User: A lone histidine sits on a helix in the site this antibody Fv is designed to cover, on a DUF4259 domain-containing protein from Corynebacterium. What surrounds it?

Target: MGTWDIGPFDNDPAVDAVAALADGSFCMDQFRFDCGRGPLGTDEAESVIALAAVLNGYVPSKALAPALHFPFTLDDRRWIRRRASQALRPGSSELYDLWENAGELDTWLAETKKYVA

Starting Fv: VH: EVQLQQSGTVLARPGASVKMSCEASGYEFVFPLFHWVKQRPGQGLEWIGAIIAQFDDPSYIQKFKGKAKLTAVTSTTSVYMELSSLTNEDSAVYYCTLLELIENTMYWGQGTLVTVSA VL: EIVLTQSPVTLSVTPGDSVSLSCRASRDISDNLHWFQQTSHESPRLLIKYASTLESGIPSRFSGSGSGTDFTLSINSVETEDFGMYFCQQFKILPYTFGGGTKLEIK

Predicted starting complex, target first:
């Protein structure tokens, strides 16, 4: 399972996270615990970017529209936005390094910011 | 600034249908989420349903399934609600609302008065 | 569905008084509650979001508190423009629901 394009929903962690929002099974406390306080792993960064995109009203399909109604608390929303922003900075996530090493960093940053800004 | 402009007052006969509109301006999100709310004279607020405009994908509470039909145009700035088989219980002010998700702000239209009389 | 019970139904005050309005939910809704004001000729206006966050442009005499099932809207030094209806709304579980309202009226 992996990543097939540069968009915020073009990877397995993003699809899985949004599906969990849509069916109500997403556990925010567990996700925050798994992310910890340090730099994000690749899957964690992909997931939190997808969550931030959902907070901004984006979903990958009509079938996943129920994700838009997931009842985050205000603190959870603030945490998601902060961690997604961190994923887009140097030294803050493995995902940043992966796109930089692929030679597509600027394209990925420009595209991702449309959804999470 | 975000504004929601709703269509004007409707006078209707029992059994007819009415279609009302809500147009957002000053709002540039890809998937605006609109809600509709009913308020009968001297009564509280009652949520009807929601539509994700760009998907034209409505949801309703059970009471309004078959009574209300929500639609959207592909431009994502206008949504519509049609009420069918009107009765006196449908006489109310109907509000459209928009949840702006970045600032967690909720905007209300000015309301559309529907009066059903024989 | 989640029932929101507002009290008192009517609150009669003199301008300058400070007041508190209650909203109680039948189930835990965490902080997923908004407060709205509705004057007699207008649509509802958002005052407080997420139980305690003051909406931009709302006077600081309004404040909100609570979490879970018990919520309070406070108005410090009521002004003449504050008279009208106040509603709470939950957005934790569909269908979203409103409280029955509290009427704030001049004594």
């Amino acid at each position: 399972m992996g990543t097939w394009d540069i968009g915020p929903f073009d990877n397995d962690p993003a699809v899985d996270a949004v599906a969990a929002l849509a069916d109500g099974s997403f556990c925010m406390d567990q996700f925050r615990f798994d992310c910890g306080r340090g730099p994000l792993g690749t899957d964690e960064a992909e997931s939190v970017i997808a969550l931030a995109a959902v907070l901004n009203g984006y979903v990958p399909s009509k079938a996943l529209a129920p994700a838009l109604h997931f009842p985050f608390t205000l603190d959870d929303r603030r945490w998601i936005r902060r961690r997604a922003s961190q994923a887009l900075r140097p030294g803050s996530s493995e995902l940043y390094d992966l796109w930089e090493n692929a030679g597509e960093l600027d394209t990925w940053l420009a595209e991702t910011k449309k959804y999470v800004a | 600034e975000v504004q929601l402009q709703q269509s004007g007052t409707v006078l209707a006969r029992p059994g007819a249908s009415v279609k009302m509109s809500c147009e957002a301006s000053g709002y540039e999100f890809v998937f605006p989420l609109f809600h509709w709310v009913k308020q009968r004279p001297g009564q509280g607020l009652e949520w009807i349903g929601a539509i994700i405009a760009q998907f034209d994908d409505p949801s309703y509470i059970q009471k309004f399934k078959g009574k209300a039909k929500l639609t959207a145009v592909t431009s994502t700035t206008s949504v519509y609600m049609e009420l069918s088989s009107l009765t006196n219980e449908d006489s109310a002010v109907y509000y459209c609302t928009l949840l702006e998700l970045i600032e967690n702000t909720m905007y209300w239209g000015q309301g559309t008065l529907v009066t059903v009389s024989a | 569905e989640i029932v929101l019970t507002q009290s008192p139904v009517t609150l009669s005050v003199t301008p300058g008084d400070s007041v508190s309005l209650s909203c109680r939910a039948s189930r835990d809704i965490s902080d997923n509650l908004h407060w709205f004001q509705q004057t007699s000729h207008e649509s509802p206006r958002l005052l407080i979001k997420y139980a305690s966050t003051l909406e931009s442009g709302i006077p600081s005499r309004f404040s909100g508190s609570g979490s879970g099932t018990d919520f309070t809207l406070s108005i410090n030094s009521v002004e003449t423009e504050d008279f009208g209806m106040y509603f709470c709304q939950q957005f934790k579980i569909l269908p979203y629901t409103f409280g029955g309202g509290t009427k704030l009226e001049i004594k």

Advisor: All structures and binding effects here are computed predictions, not laboratory measurements. Numbering is sequential along each chain; H: and L: mark the antibody's heavy and light chains, and unprefixed residues are the target's.

That histidine, H69, meets H:L33 and L:L94. The heavy chain covers the G57 to S61 loop and the helix carrying K62, A65 and L68, while the light chain lies along P71 to L74. Both reach R77. This Fv is the initial parent sequence.

User: If H:I102M/L:Y96W were adopted, would it be worth keeping?

Advisor: No, predicted binding declines with it. H:I102 only grazes N56 and R81, as L:Y96 does H69. With methionine and the bulkier tryptophan, the candidate cannot be placed reliably on the target, and neither mutation can be singled out.

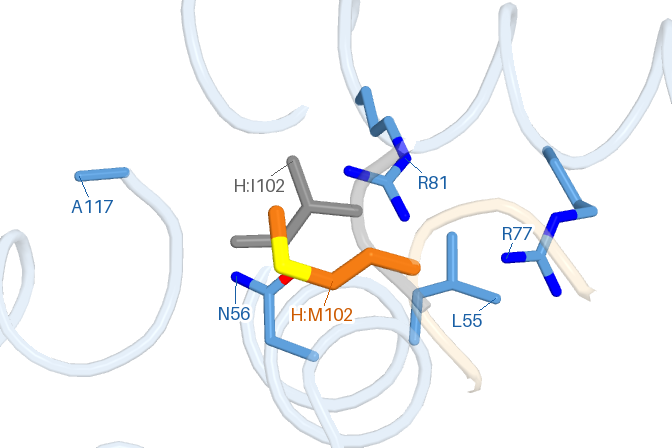
H:I102M is shown near N56, R77 and R81, with the old side chain gray, the new one orange and target residues blue. Dashes in these pictures mark polar contacts in a single prediction; only those that persist from model to model count as bonds in the text.

User: Is H:L33S an upgrade?

Advisor: No, a large predicted downgrade. The leucine in CDR-H1 rests against H69, and with serine no dependable complex emerges. A short, polar side chain probably cannot supply the nonpolar surface that supports the histidine ring.

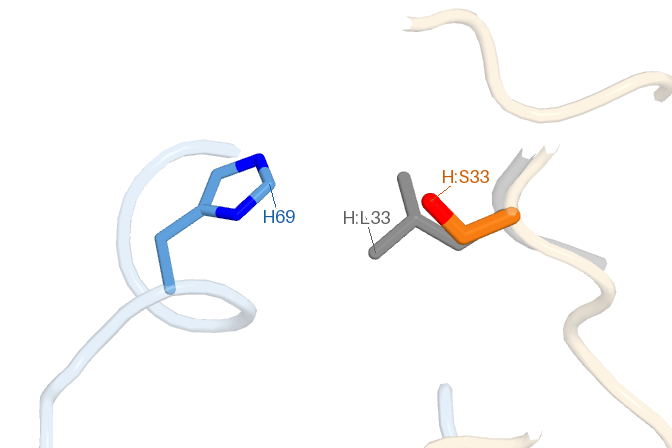
H:L33S is overlaid on the parent sequence's pose beside H69.

User: Will H:I52K/H:D57Q let the binder engage the target more strongly?

Advisor: No, far less strongly, by prediction. In CDR-H2, H:I52 sits against A65 and L68, and H:D57 against K62. The new arrangement is uncertain. Putting lysine on a nonpolar patch and removing a negative charge near K62 could each be costly.

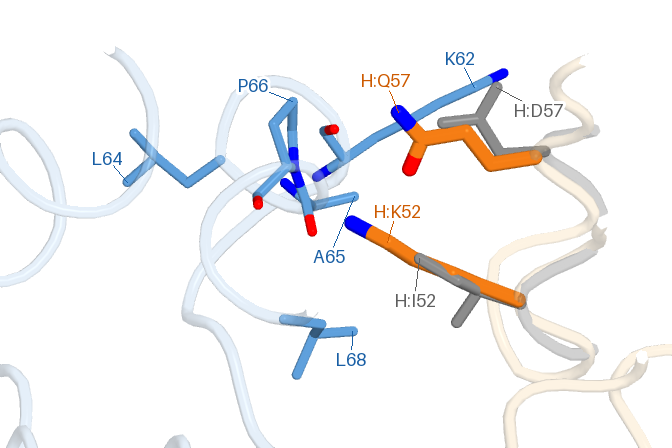
H:I52K/H:D57Q is overlaid on the parent sequence's pose near K62, A65 and L68.

User: Is the L:Y50V candidate a stronger binder?

Advisor: No, it is predicted to be much weaker. The CDR-L2 tyrosine spans T73, L74 and R77. Valine leaves the binding geometry unresolved, plausibly because it is too short to replace that broad aromatic surface.

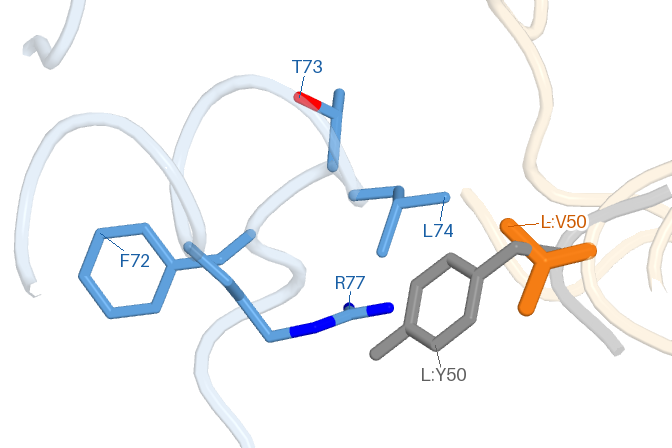
L:Y50V appears with T73, L74 and R77.

User: If we introduce H:V30G, should we expect the binder to improve?

Advisor: Yes, improvement is expected. Valine in CDR-H1 leans on Y58, whereas glycine hydrogen-bonds to it through the backbone. H:F29 now meets Y58 too, and H:F31 trades its packing against G57 for a bond between their backbones. Removing the branched side chain may let the two loops settle together. H:V30G joins the parent sequence.

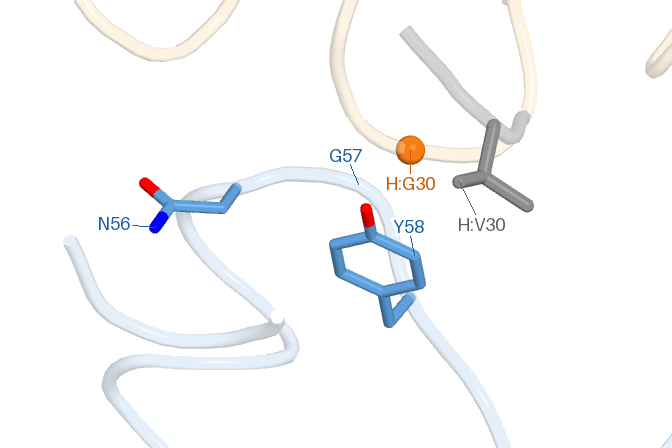
H:V30G appears with N56, G57 and Y58.

User: Does the L:L94S candidate bind less well than the parent sequence?

Advisor: Yes, much less well in the prediction. The CDR-L3 leucine lies against H69, but serine makes no lasting contact. The heavy chain also loses the H:F29 contact with Y58, the H:F31 bond to G57 and the H:F55 contact with S61, suggesting that this leucine helps seat the whole Fv.

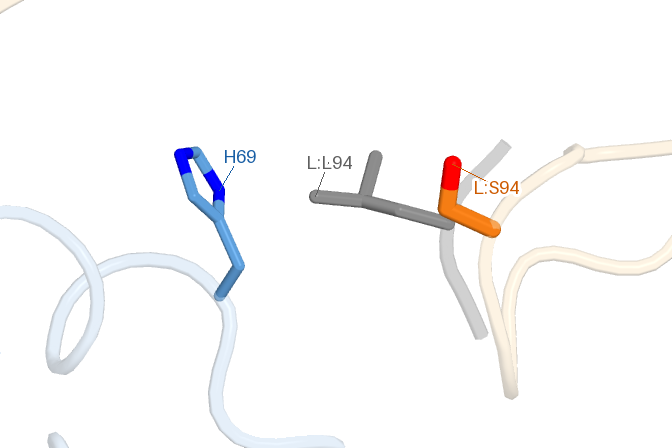
L:L94S is shown beside H69.

User: Would H:G30R/H:F31A/H:F55Q/L:N32W be worth keeping?

Advisor: No, computed binding declines sharply. H:G30 bonds to Y58, the two phenylalanines together cover Y58, V59, S61, K62 and A65, and L:N32 skims P71 to T73. The candidate has no trustworthy placement. Losing both rings is a plausible cause, though arginine or tryptophan might also crowd the interface.

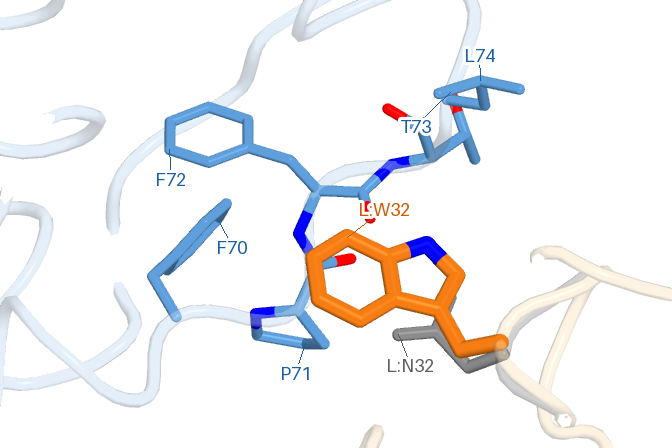
L:N32W is overlaid on the parent sequence's pose near P71, F72 and T73.

User: Is H:F55R/H:I102V/L:Y50F/L:F91L an upgrade?

Advisor: No, a steep predicted downgrade. H:F55 and L:Y50 make broad contacts, around V59 and L74 respectively, while H:I102 and L:F91 only brush the target. The new contacts cannot be read with confidence. Arginine near K62 might be repelled, but that mutation is not isolated.

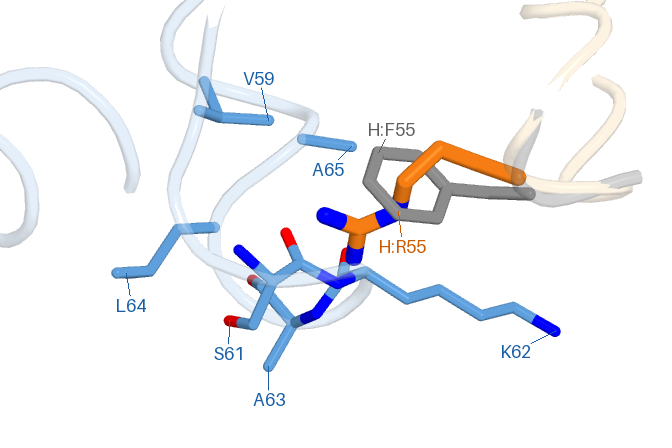
H:F55R is overlaid on the parent sequence's pose near V59, K62 and A65.

User: Will L:L94H let the binder engage the target more strongly?

Advisor: No, it is modelled as engaging far less strongly. Histidine keeps leucine's contact with H69 and adds a hydrogen bond, and H:L33 gains contact with L68. However, L:Y96 loses its own hydrogen bond to H69. These contacts do not fully explain the drop; burying a polar ring may cost more than its bond repays.

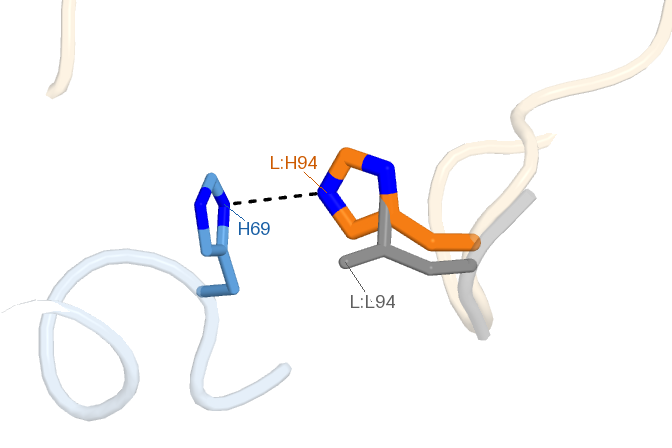
L:L94H is shown beside H69.

User: Is the H:F55Y candidate a stronger binder?

Advisor: No, it is predicted to bind about as well. Either ring lies across V59, S61, K62 and A65, and the added hydroxyl finds no bonding partner on the target. Elsewhere, H:F29 loses its packing against Y58. The parent sequence keeps phenylalanine.

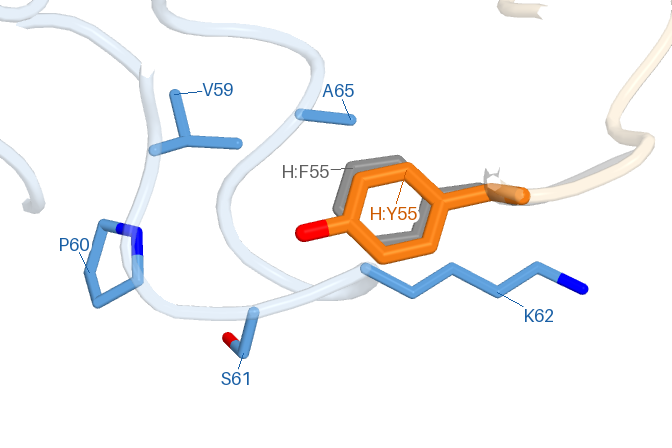
H:F55Y appears with V59, S61, K62 and A65.

User: If we introduce H:G30I, should we expect improvement?

Advisor: No, expect a large decline. Glycine's backbone bonds to Y58, while isoleucine yields no convincing complex. Since valine also fares worse than glycine, this spot seems to favor minimal bulk or a backbone shape that branched residues resist.

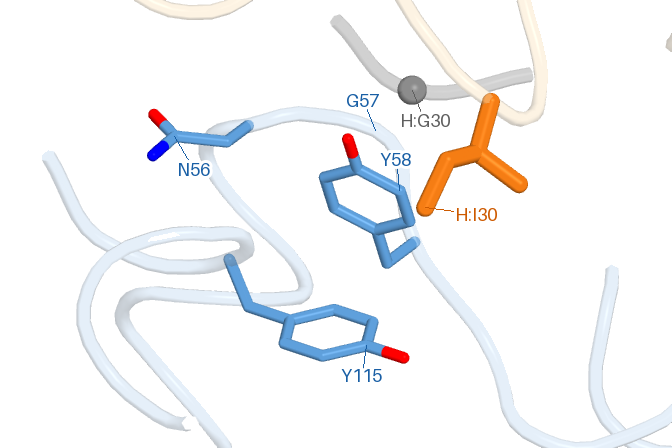
H:G30I is overlaid on the parent sequence's pose near N56, G57 and Y58.

User: Does the H:I102R candidate bind less well than the parent sequence?

Advisor: No, it is predicted to bind better. Isoleucine in CDR-H3 hardly reaches L55, N56 and R81. Arginine lies along N56, hydrogen-bonds to the backbone of A117 and bonds to R81 through its own backbone. H:L101 also gains contact with L68. A117 ends the target chain, so a long, positive side chain may suit that region. H:I102R is carried forward.

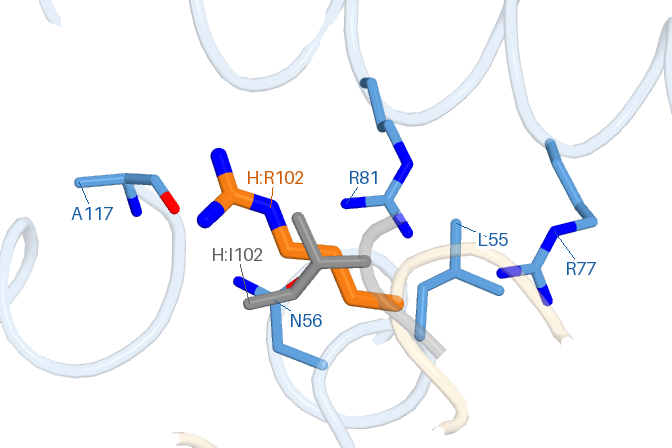
H:I102R appears with N56, R81 and A117.

User: Would H:D57Y/L:N32L be worth adopting?

Advisor: Yes, predicted binding improves with it. Where aspartate meets only K62, H:Y57 extends over K62, A65 and P66. L:L32 gives up asparagine's hydrogen bond to the F72 backbone and rests against P71. Both appear to cover nonpolar surface at a proline, though their contributions cannot be separated. Both enter the parent sequence.

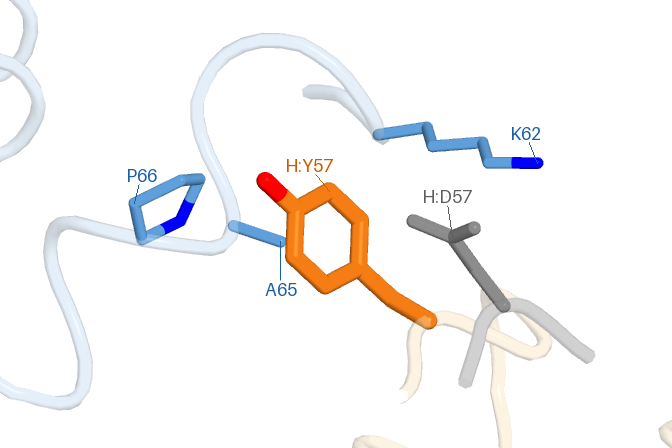
H:D57Y appears with K62, A65 and P66.

User: Is H:F31V/H:P32Y/H:I52V/H:R102P an upgrade?

Advisor: No, a major predicted downgrade. H:V31 touches G57 but lacks phenylalanine's backbone bond and its reach to Y58 and V59. H:V52 keeps L68 but loses A65, and neither residue at H:32 makes a persistent contact. H:P102 retains a backbone bond to R77 while losing N56 and R81, and neighboring H:L101 loses its hold on G57, L68 and R77. Smaller side chains and a distorted CDR-H3 may share the blame.

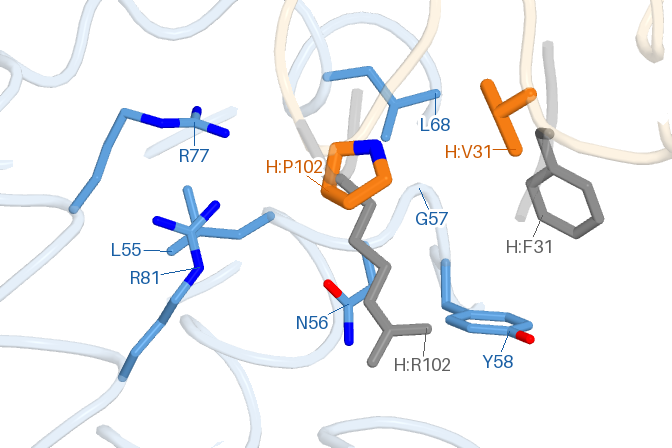
H:R102P/H:F31V appears with N56, G57, Y58, R77 and R81.

User: Will H:F55I/H:L101K/H:R102H/L:D31F let the binder engage more strongly?

Advisor: No, much weaker engagement is expected. In the parent sequence, H:F55 covers the V59 region, H:L101 meets G57 and L68, H:R102 lies along N56, and L:D31 bonds to the L74 backbone. The candidate's placement is unreliable. Lysine beside nonpolar L68 is one suspect, and losing aspartate's hydrogen-bond acceptors is another.

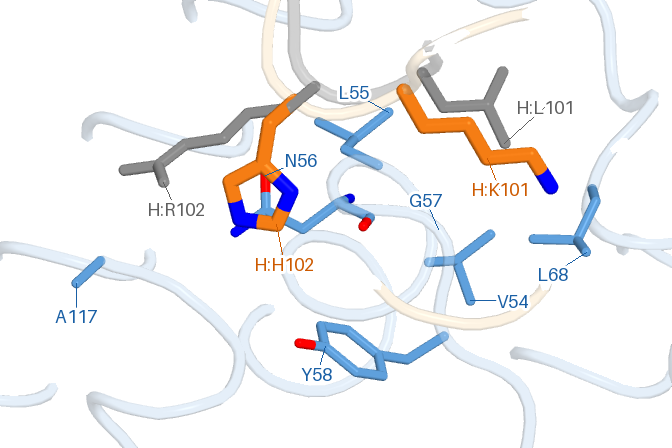
H:L101K/H:R102H is overlaid on the parent sequence's pose near N56, G57, L68 and A117.

User: Is the H:F29A/H:F55Y/L:D31G/L:L32Y candidate a stronger binder?

Advisor: No, it is computed to be far weaker. Beforehand, H:F29 grazes N56 and Y58, H:F55 spans V59 to A65, L:D31 engages T73 and L74, and L:L32 meets P71. Afterward, no clear binding geometry emerges. H:F55Y alone is about neutral in an earlier parent sequence, so suspicion falls on the others, perhaps especially the adjacent CDR-L1 mutations.

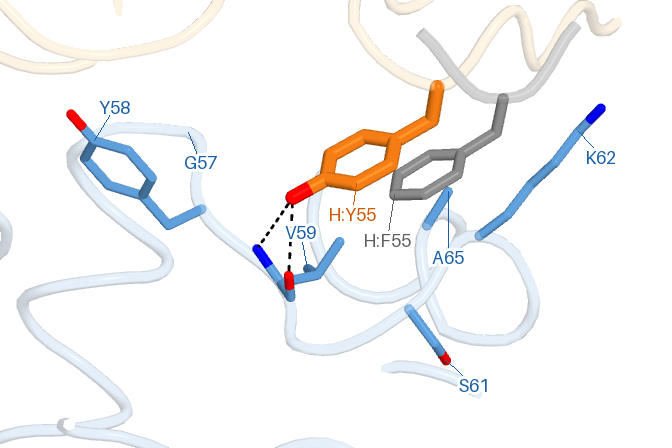
H:F55Y appears with Y58, V59, S61 and K62.

User: If we introduce H:F55Y/H:L101I/H:N104M/L:I93S, should we expect improvement?

Advisor: Yes, improvement is expected. H:Y55 keeps the ring's contacts with V59, S61 and K62, loses A65, and now hydrogen-bonds to the V59 and S61 backbones. H:I101 preserves leucine's contacts with G57, L68 and R77. H:M104 only brushes R77, as asparagine does, and L:93 has no stable contact either way. The new bonds may help, but H:F55Y alone brings no gain earlier, so credit belongs to the combination. All four are kept.

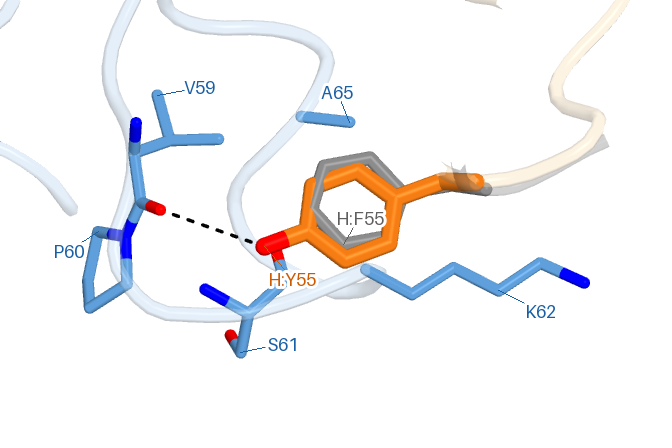
H:F55Y appears with V59, P60, S61 and K62.

User: Which design comes out best overall?

Advisor: The one carrying H:V30G/H:F55Y/H:D57Y/H:L101I/H:I102R/H:N104M/L:N32L/L:I93S. It is predicted to bind far better than the starting Fv, with a confidently modelled interface.

Its sequence: VH: EVQLQQSGTVLARPGASVKMSCEASGYEFGFPLFHWVKQRPGQGLEWIGAIIAQYDYPSYIQKFKGKAKLTAVTSTTSVYMELSSLTNEDSAVYYCTLLEIREMTMYWGQGTLVTVSA VL: EIVLTQSPVTLSVTPGDSVSLSCRASRDISDLLHWFQQTSHESPRLLIKYASTLESGIPSRFSGSGSGTDFTLSINSVETEDFGMYFCQQFKSLPYTFGGGTKLEIK

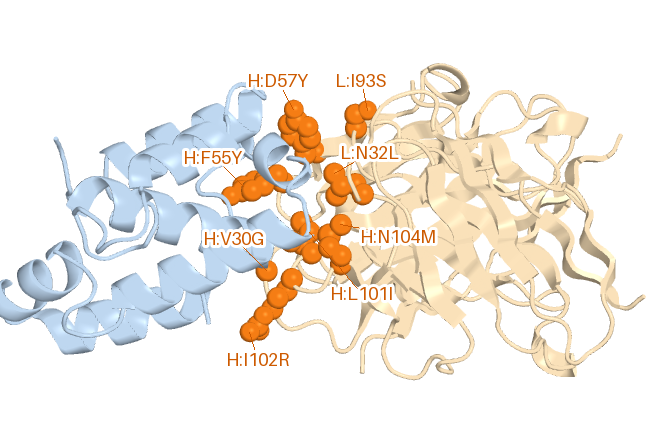
The whole final complex shows the target in pale blue, the binder in pale orange and side chains that differ from the start as orange spheres.

User: What does this target want from a binder?

Advisor: The predictions favor leucines at H:33 and L:94 around H69, with L:Y96 supplying a hydrogen bond, and tyrosine at L:50 across T73, L74 and R77. Along G57 to V59, they favor glycine at H:30 beside an aromatic H:F31. At H:102, they favor arginine reaching N56 and A117.

With less certainty, because the evidence comes mostly from combined mutations, they favor aromatic rings at H:55 and H:57 around K62, aliphatic side chains at H:52 and H:101 against L68, leucine at L:32 on P71, and aspartate at L:31 by the L74 backbone.

They argue against branched bulk at H:30, shrinking L:Y50 and, more tentatively, positive charges at H:52, H:55 or H:101. They also disfavor polar replacements for the leucines flanking H69, even one that adds a hydrogen bond.